A phenylalanine sits on a helix of the target, a bacterial DUF433 domain-containing protein, in a site that mixes hydrophobic side chains with charged and polar ones. The binder is a nanobody. All structures and outcomes here come from computed predictions of the interface, and none from measurement.

Target sequence: MPARLLYNGSNEDPMPHWQPAAYKEYQWIVADPQLLGGKLAIRGTRLAVSLILECLAGGMTLDDIDQSFDCDFPRQALPEVLKVASEFTDSFHVAA

Starting nanobody: QLQLVETGGGLVKPGGSLRLSCVVSGFTVGNLFMAWVRQAPGKELEWVSTIFGLSGRIYYEDSVRGRFTISTDNAKNTLYLQMSSLKPEDTAVYYCARAGPGGDEPTLDYDPWGQGTQVTVSS

The two are predicted to dock like this:
Amino acid sequence: MPARLLYNGSNEDPMPHWQPAAYKEYQWIVADPQLLGGKLAIRGTRLAVSLILECLAGGMTLDDIDQSFDCDFPRQALPEVLKVASEFTDSFHVAA
Amino acid sequence: QLQLVETGGGLVKPGGSLRLSCVVSGFTVGNLFMAWVRQAPGKELEWVSTIFGLSGRIYYEDSVRGRFTISTDNAKNTLYLQMSSLKPEDTAVYYCARAGPGGDEPTLDYDPWGQGTQVTVSS
Repeated sequence: MPARLLYNGSNEDPMPHWQPAAYKEYQWIVADPQLLGGKLAIRGTRLAVSLILECLAGGMTLDDIDQSFDCDFPRQALPEVLKVASEFTDSFHVAA
Repeated sequence: QLQLVETGGGLVKPGGSLRLSCVVSGFTVGNLFMAWVRQAPGKELEWVSTIFGLSGRIYYEDSVRGRFTISTDNAKNTLYLQMSSLKPEDTAVYYCARAGPGGDEPTLDYDPWGQGTQVTVSS
């Protein structure tokens, strides 16, 4: 049976003695095995980049995201979310 | 204010079916990670299923996979749990709750809780 982690304070700022690793040169995108199993995430939150993209594609505004997840989504991160998604999708191509 | 009301529990024979409902007020149910959890007498709380209705992400605990179906209806702002092939070990009080976001694996942050609905499966 897979273990489940309780959400026990992920809305709080990261503990002072631990910070997740930055992803490449991004200021707002992190990738750390100890955060969401290493998924790309938004610095200062436990929100995956993929979740933000799904929410936006589904018509949620950033205010909706704040309310639904009881968070303060850093608006400055949004351009980097879109940029990293662009880079990943640009890297994919179907073999001829 | 988020409010949750569960209904649909009852007494059912092994192999039977029930559909639980959870009417959600204060939020759009599809914009939340919604979960069903249960507690049998003398046992710890057990996660059953989670859905993020906006994207259709659905997760089941192994013992209920294939027997239970979680769904949402945004028009009624209601979360459902269709239970079939019920077993005596499914006997519990079932609660709906808002879960925290967790990417591909939702967190088990259950807040707030409804009052629960009793499901009893007995021969």

Numbering runs sequentially along each chain and follows no antibody scheme. Target residues are always marked as such, and all others belong to the binder. Each mutant is made from the best design so far and compared with it.

## P101Q+D104W

Predicted binding after P101Q+D104W is far weaker. In the starting CDR3, P101 rests against target L47 and F69, and D104 forms a salt bridge with target K39. Tryptophan removes that charge and adds bulk, while glutamine frees a backbone that proline constrains. The mutant cannot be placed reliably on the target, and neither mutation can be blamed alone. Both are dropped.

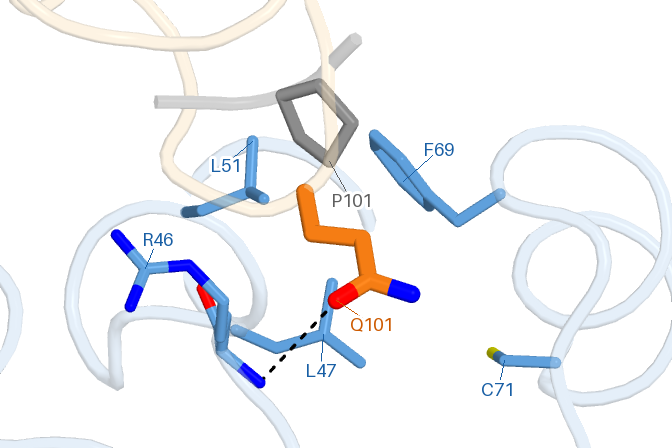
P101Q near target R46, L47, L51 and F69, with the old side chain gray, the new one orange and target residues blue. Throughout, dashed lines are the polar contacts of just the one model drawn; the discussion ignores those that don't recur across predictions.

## F33L

Predicted affinity after F33L stands far below that of the starting design. F33, in CDR1, lies against target L51 and F69, and with leucine there is no dependable pose. Leucine is also hydrophobic, so this patch probably needs the size or flat face of an aromatic ring. F33 stays.

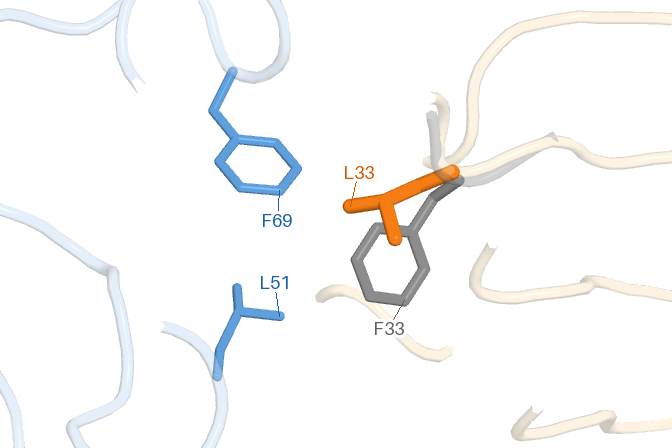
F33L laid onto the earlier design's pose, beside target L51 and F69.

## R98H

For R98H, the computed call is greatly weakened binding. R98, in CDR3, only grazes target Q67 and S68, and the mutant has no trustworthy pose, so the contacts do not explain the loss. Arginine may help shape the loop or supply a useful charge, and it is retained.

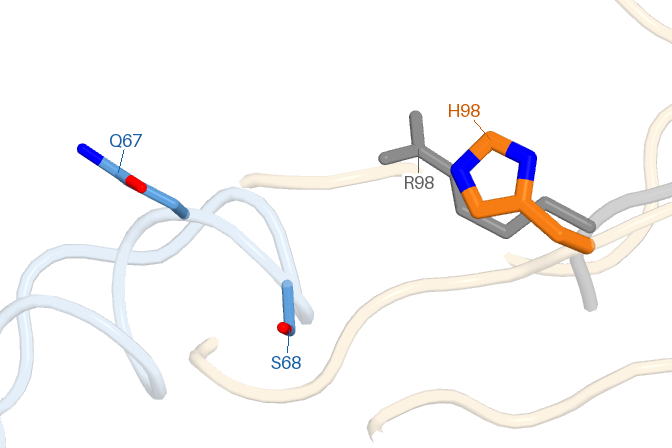
R98H laid onto the earlier design's pose, near target Q67 and S68.

## G102D

The G102D mutant is predicted to bind the target better. Glycine at this CDR3 position hardly reaches target L36, whereas aspartate forms a salt bridge with target R46. Pairing with that positive charge on a target loop is the likely source of the gain. G102D is carried forward.

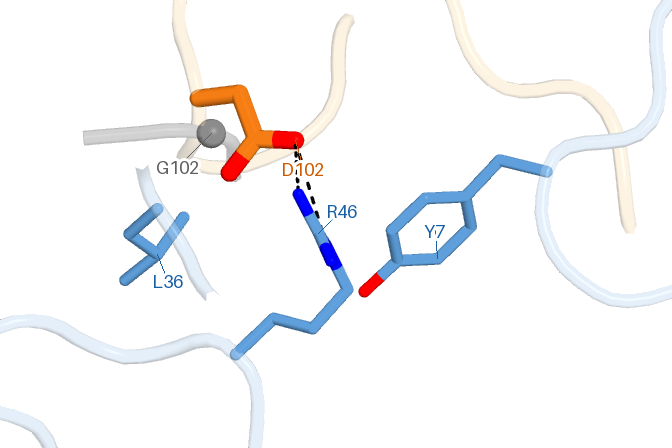
G102D with target Y7, L36 and R46.

## F27L+S55Y

Modelled binding after F27L+S55Y is about the same. In CDR1, leucine takes over the contact of F27 with target Q67. In CDR2, tyrosine still lies against target E54 but loses serine's hydrogen bond to it. The pose shifts, and D102 comes against target L36. These changes may be minor or may cancel, and neither mutation is kept.

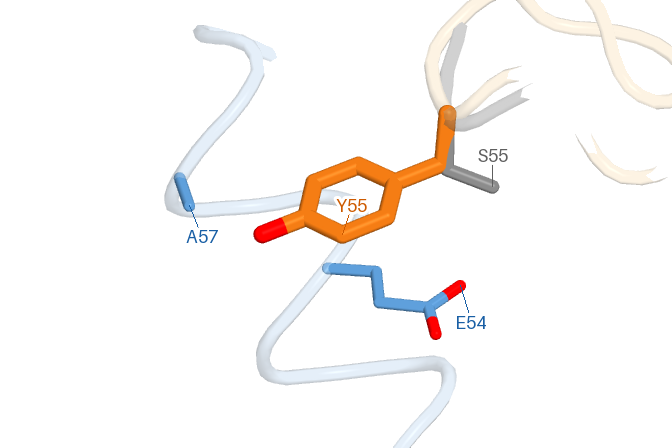
S55Y beside target E54 and A57.

## G26R

Computed affinity after G26R is roughly level with that of the best design so far. Neither glycine nor arginine makes a lasting target contact from this CDR1 position, so the added charge appears to have no partner. G26 stays.

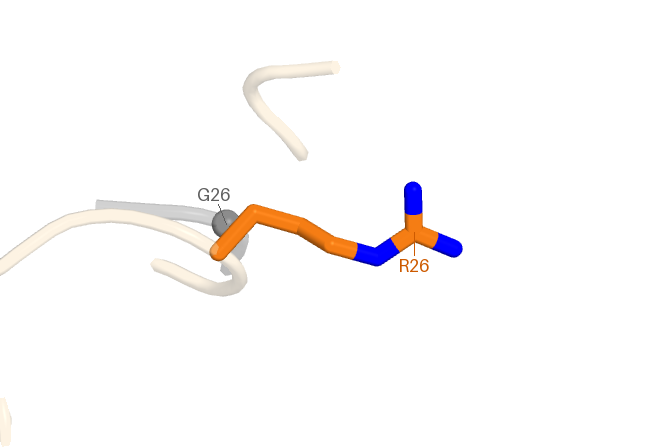
G26R, with no target residue close enough to be drawn.

## G30R+L54V

The prediction for G30R+L54V is improved binding. G30 in CDR1 has no steady contact, but arginine reaches the backbone of target G58 and hydrogen bonds to it. In CDR2, the shorter valine keeps leucine's contacts with target G58 and M60 and gives up target C55.

Elsewhere, the G26 backbone gains a hydrogen bond to target Q67, F52 exchanges target F69 for target E54, and R57 no longer sits near the like charge of target K39. The new hydrogen bonds and reduced repulsion could all help, but the two mutations cannot be credited separately. Both are carried forward.

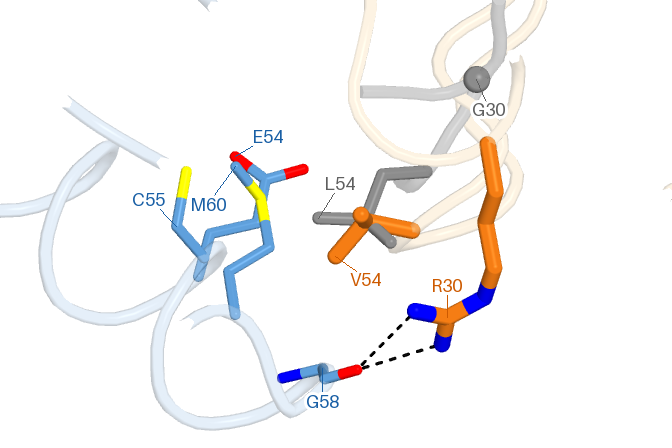
G30R+L54V with target E54, C55, G58 and M60.

## F52K+T107Q

The F52K+T107Q mutant is expected to bind far worse. F52 in CDR2 covers target L51, E54 and C55, while T107 in CDR3 has no stable contact at this stage. No reliable pose emerges for the mutant. Putting a charge on a largely hydrophobic patch is the more plausible cause, although T107Q may contribute. Both are discarded.

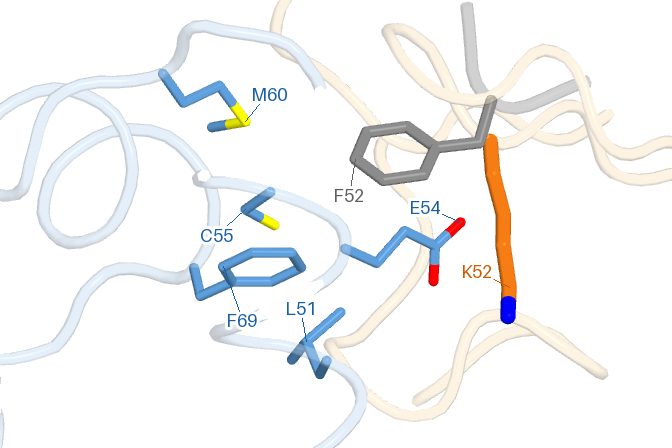
F52K among target L51, E54, C55, M60 and F69.

## F52L

Predicted binding after F52L is much weaker. Leucine only brushes target L51 and C55, where the ring sits firmly, and loses target E54. V54 gains contact with target C55, and R57 hydrogen bonds to target S50 but again approaches target K39. The G26 bond to target Q67 disappears. As at position 33, hydrophobicity alone seems insufficient without the ring's breadth. F52 stays.

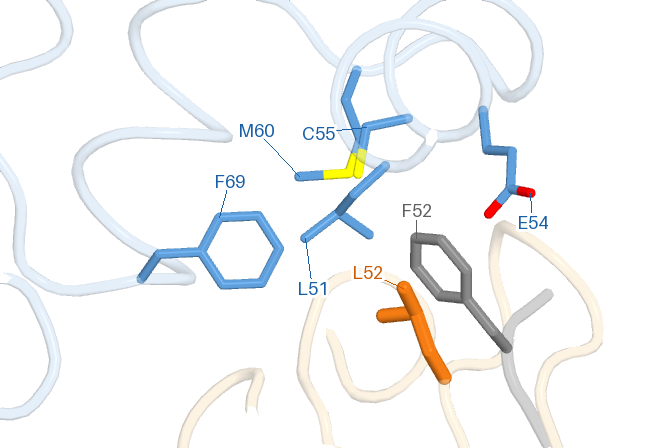
F52L with target L51, E54, C55, M60 and F69.

## D104S+D109S

Modelled affinity after D104S+D109S stands about level with that of the best design so far. In that design, neither CDR3 aspartate holds a steady contact. S104 makes none either, S109 just skims target Y7, and the G26 bond to target Q67 is lost. Both charges seem dispensable here, but the mutations are not adopted.

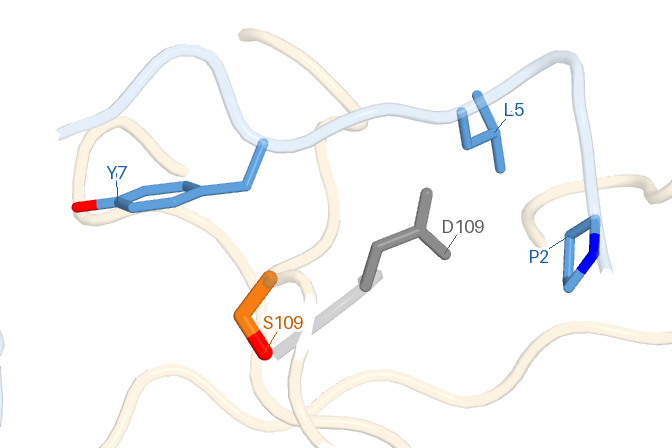
D109S near target P2, L5 and Y7.

## F33Y+P101Q

For F33Y+P101Q, the computed call is improved binding. Tyrosine keeps a ring on target F69 but leaves target L51. Glutamine preserves proline's contacts with target L51 and F69, and adds a hydrogen bond to the backbone of target R46.

The pose shifts: G103 makes a backbone-to-backbone hydrogen bond with target R46, D104 meets target K39, and F52 returns to target F69. F52's contact with target E54 goes, as do the hydrogen bonds from S55 to target E54 and from G26 to target Q67. Closer pairing of CDR3 with the target loop may explain the gain, though neither mutation is tested alone. Both are carried forward. P101Q also appears in the first mutant, which suggests D104W is the problem there, although the backgrounds differ.

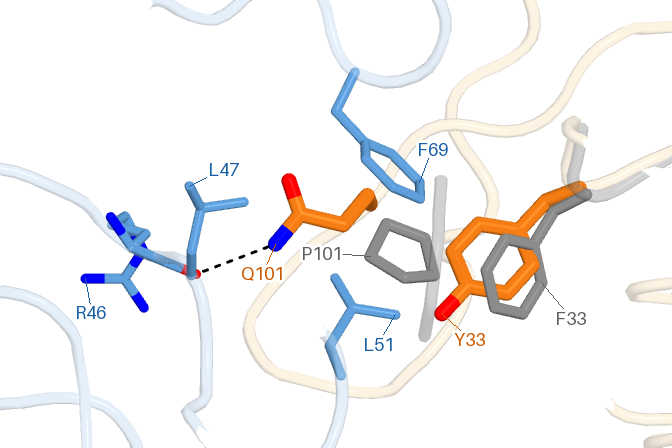
F33Y+P101Q with target R46, L47, L51 and F69, the old binder laid onto the new pose.

## R57K+D109W

The R57K+D109W mutant is predicted to bind worse. R57 in CDR2 forms a salt bridge with target E54, which the shorter lysine scarcely reaches. W109 finds target L6 where aspartate has no regular partner, but V54 loses target G58 and Q101 loses its hydrogen bond to target R46. Together these losses seem to outweigh the new contact. Neither mutation is kept.

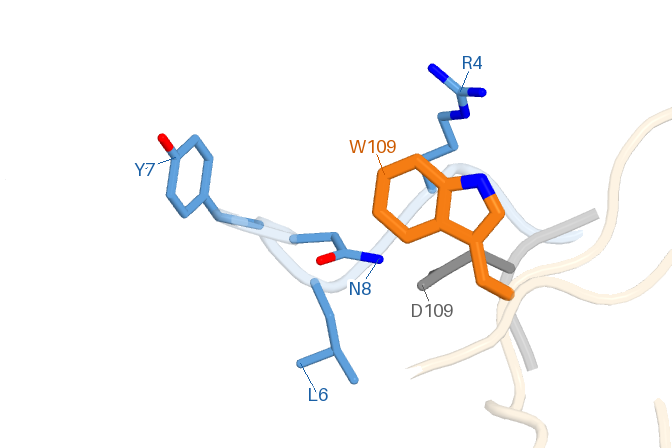
D109W beside target R4, L6, Y7 and N8.

## D104L

Computed binding after D104L is weaker. D104 now lies against target K39, A48 and L51, with a salt bridge to target K39 and a hydrogen bond to target S50. Leucine offers only packing, against target S50 and L51. S55 regains its bond to target E54, while R98 loses a salt bridge with target D70. A bulky nonpolar group may fit this partly polar spot poorly and disturb CDR3. D104 stays.

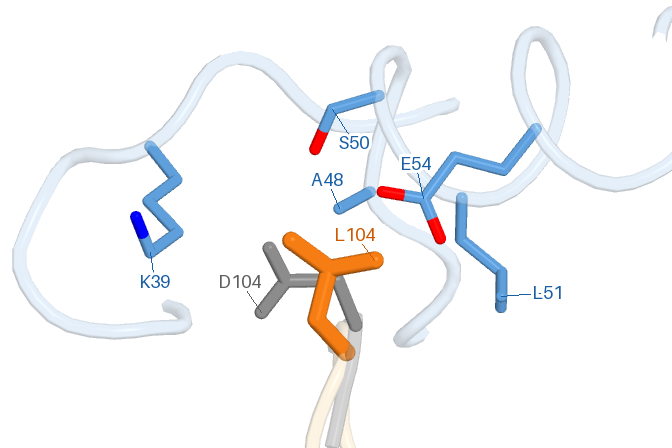
D104L among target K39, A48, S50, L51 and E54.

## F27I+S55N

Predicted affinity after F27I+S55N is about equal to that of the best design so far. Isoleucine maintains the contact with target Q67, and asparagine the one with target E54. R57 loses its salt bridge to target E54 without evident net cost, so that bridge alone may not explain the R57K+D109W result. Neither mutation is adopted.

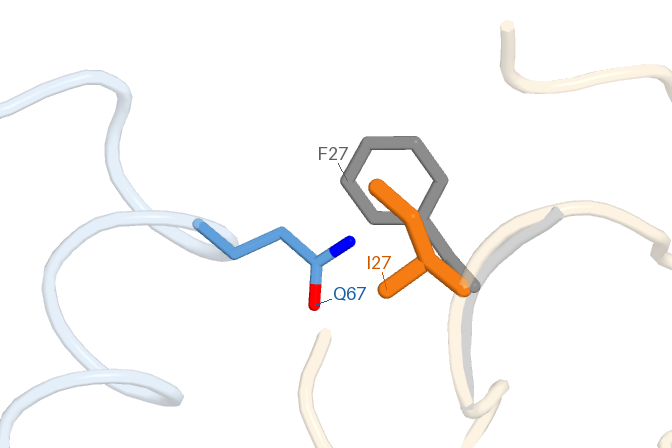
F27I next to target Q67.

## R30S+D102A

The prediction for R30S+D102A is sharply weakened binding. Serine loses the hydrogen bond to the backbone of target G58, and alanine trades the salt bridge with target R46 for contact with target Y7. The pose moves, separating F27 from target Q67, Y33 from target F69 and R98 from target D70. R30 and D102 may anchor the pose, although their shares of this loss are unknown. Both stay.

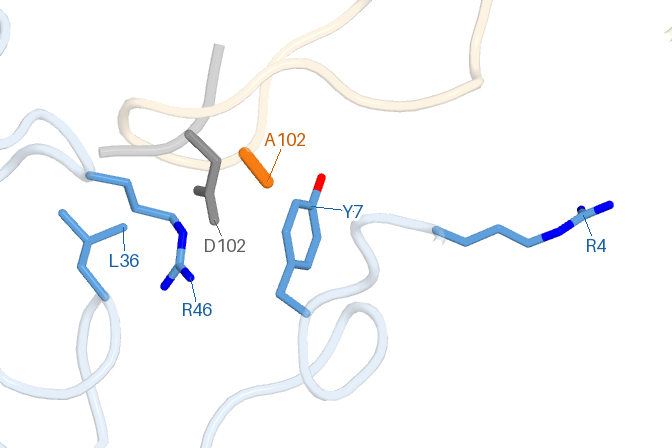
D102A with target R4, Y7, L36 and R46.

## D104G

The D104G mutant is expected to bind about as well as the best design so far. Glycine gives up aspartate's salt bridge and hydrogen bond, and only lightly touches target A48 and L51. However, the G103 backbone now bonds to target K39, and F52 and S55 regain their packing and hydrogen bond, respectively, with target E54. These may compensate, and the result suggests that leucine's cost here involves more than the missing charge. D104G is not kept.

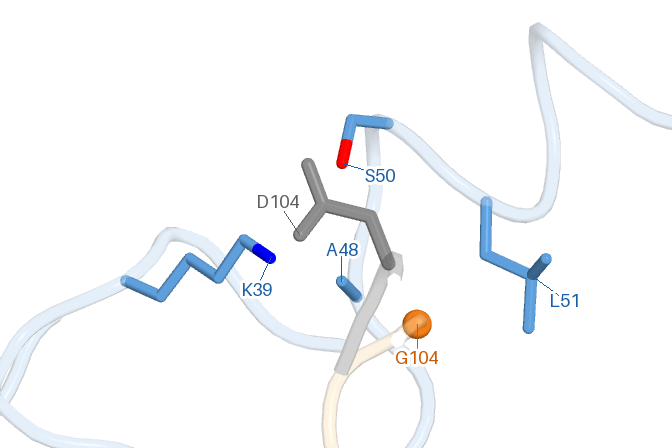
D104G near target K39, A48, S50 and L51.

## The overall best design

The best design carries G30R+F33Y+L54V+P101Q+G102D. It is predicted to bind far better than the start, with a confidently modelled interface.

Final nanobody: QLQLVETGGGLVKPGGSLRLSCVVSGFTVRNLYMAWVRQAPGKELEWVSTIFGVSGRIYYEDSVRGRFTISTDNAKNTLYLQMSSLKPEDTAVYYCARAGQDGDEPTLDYDPWGQGTQVTVSS

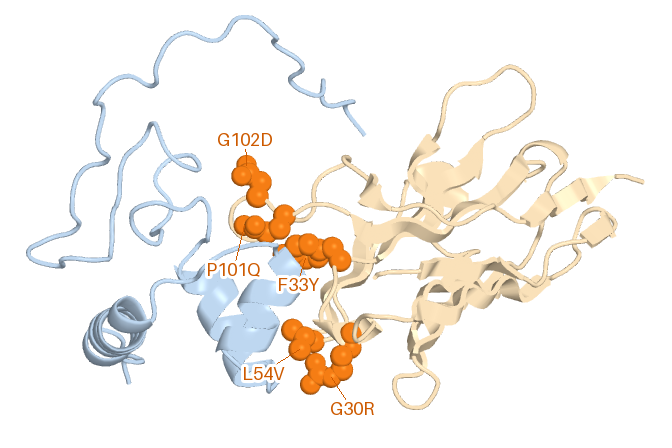
The whole final complex, with the target pale blue, the binder pale orange and side chains that differ from the start as orange spheres.

## What this target wants

The predictions favor aromatic rings at binder positions 33 and 52, which together cover target L51, C55 and F69. Around that core, they favor polar partners for the target's loops. The clearest is aspartate at 102, facing target R46. Arginine at 98 is also favored, and in the final design it reaches target D70 and the backbone of target S68. Glutamine at 101 and arginine at 30 bond to the backbones of target R46 and G58, though their gains come jointly with Y33 and V54, respectively.

Positions 26, 27 and 55 tolerate the replacements tried, and 104 accepts aspartate, glycine or, in an earlier background, serine. The predictions disfavor leucine in place of either core ring, histidine at 98 and bulky hydrophobic residues at 104, along with the pairs F52K+T107Q, R57K+D109W and R30S+D102A.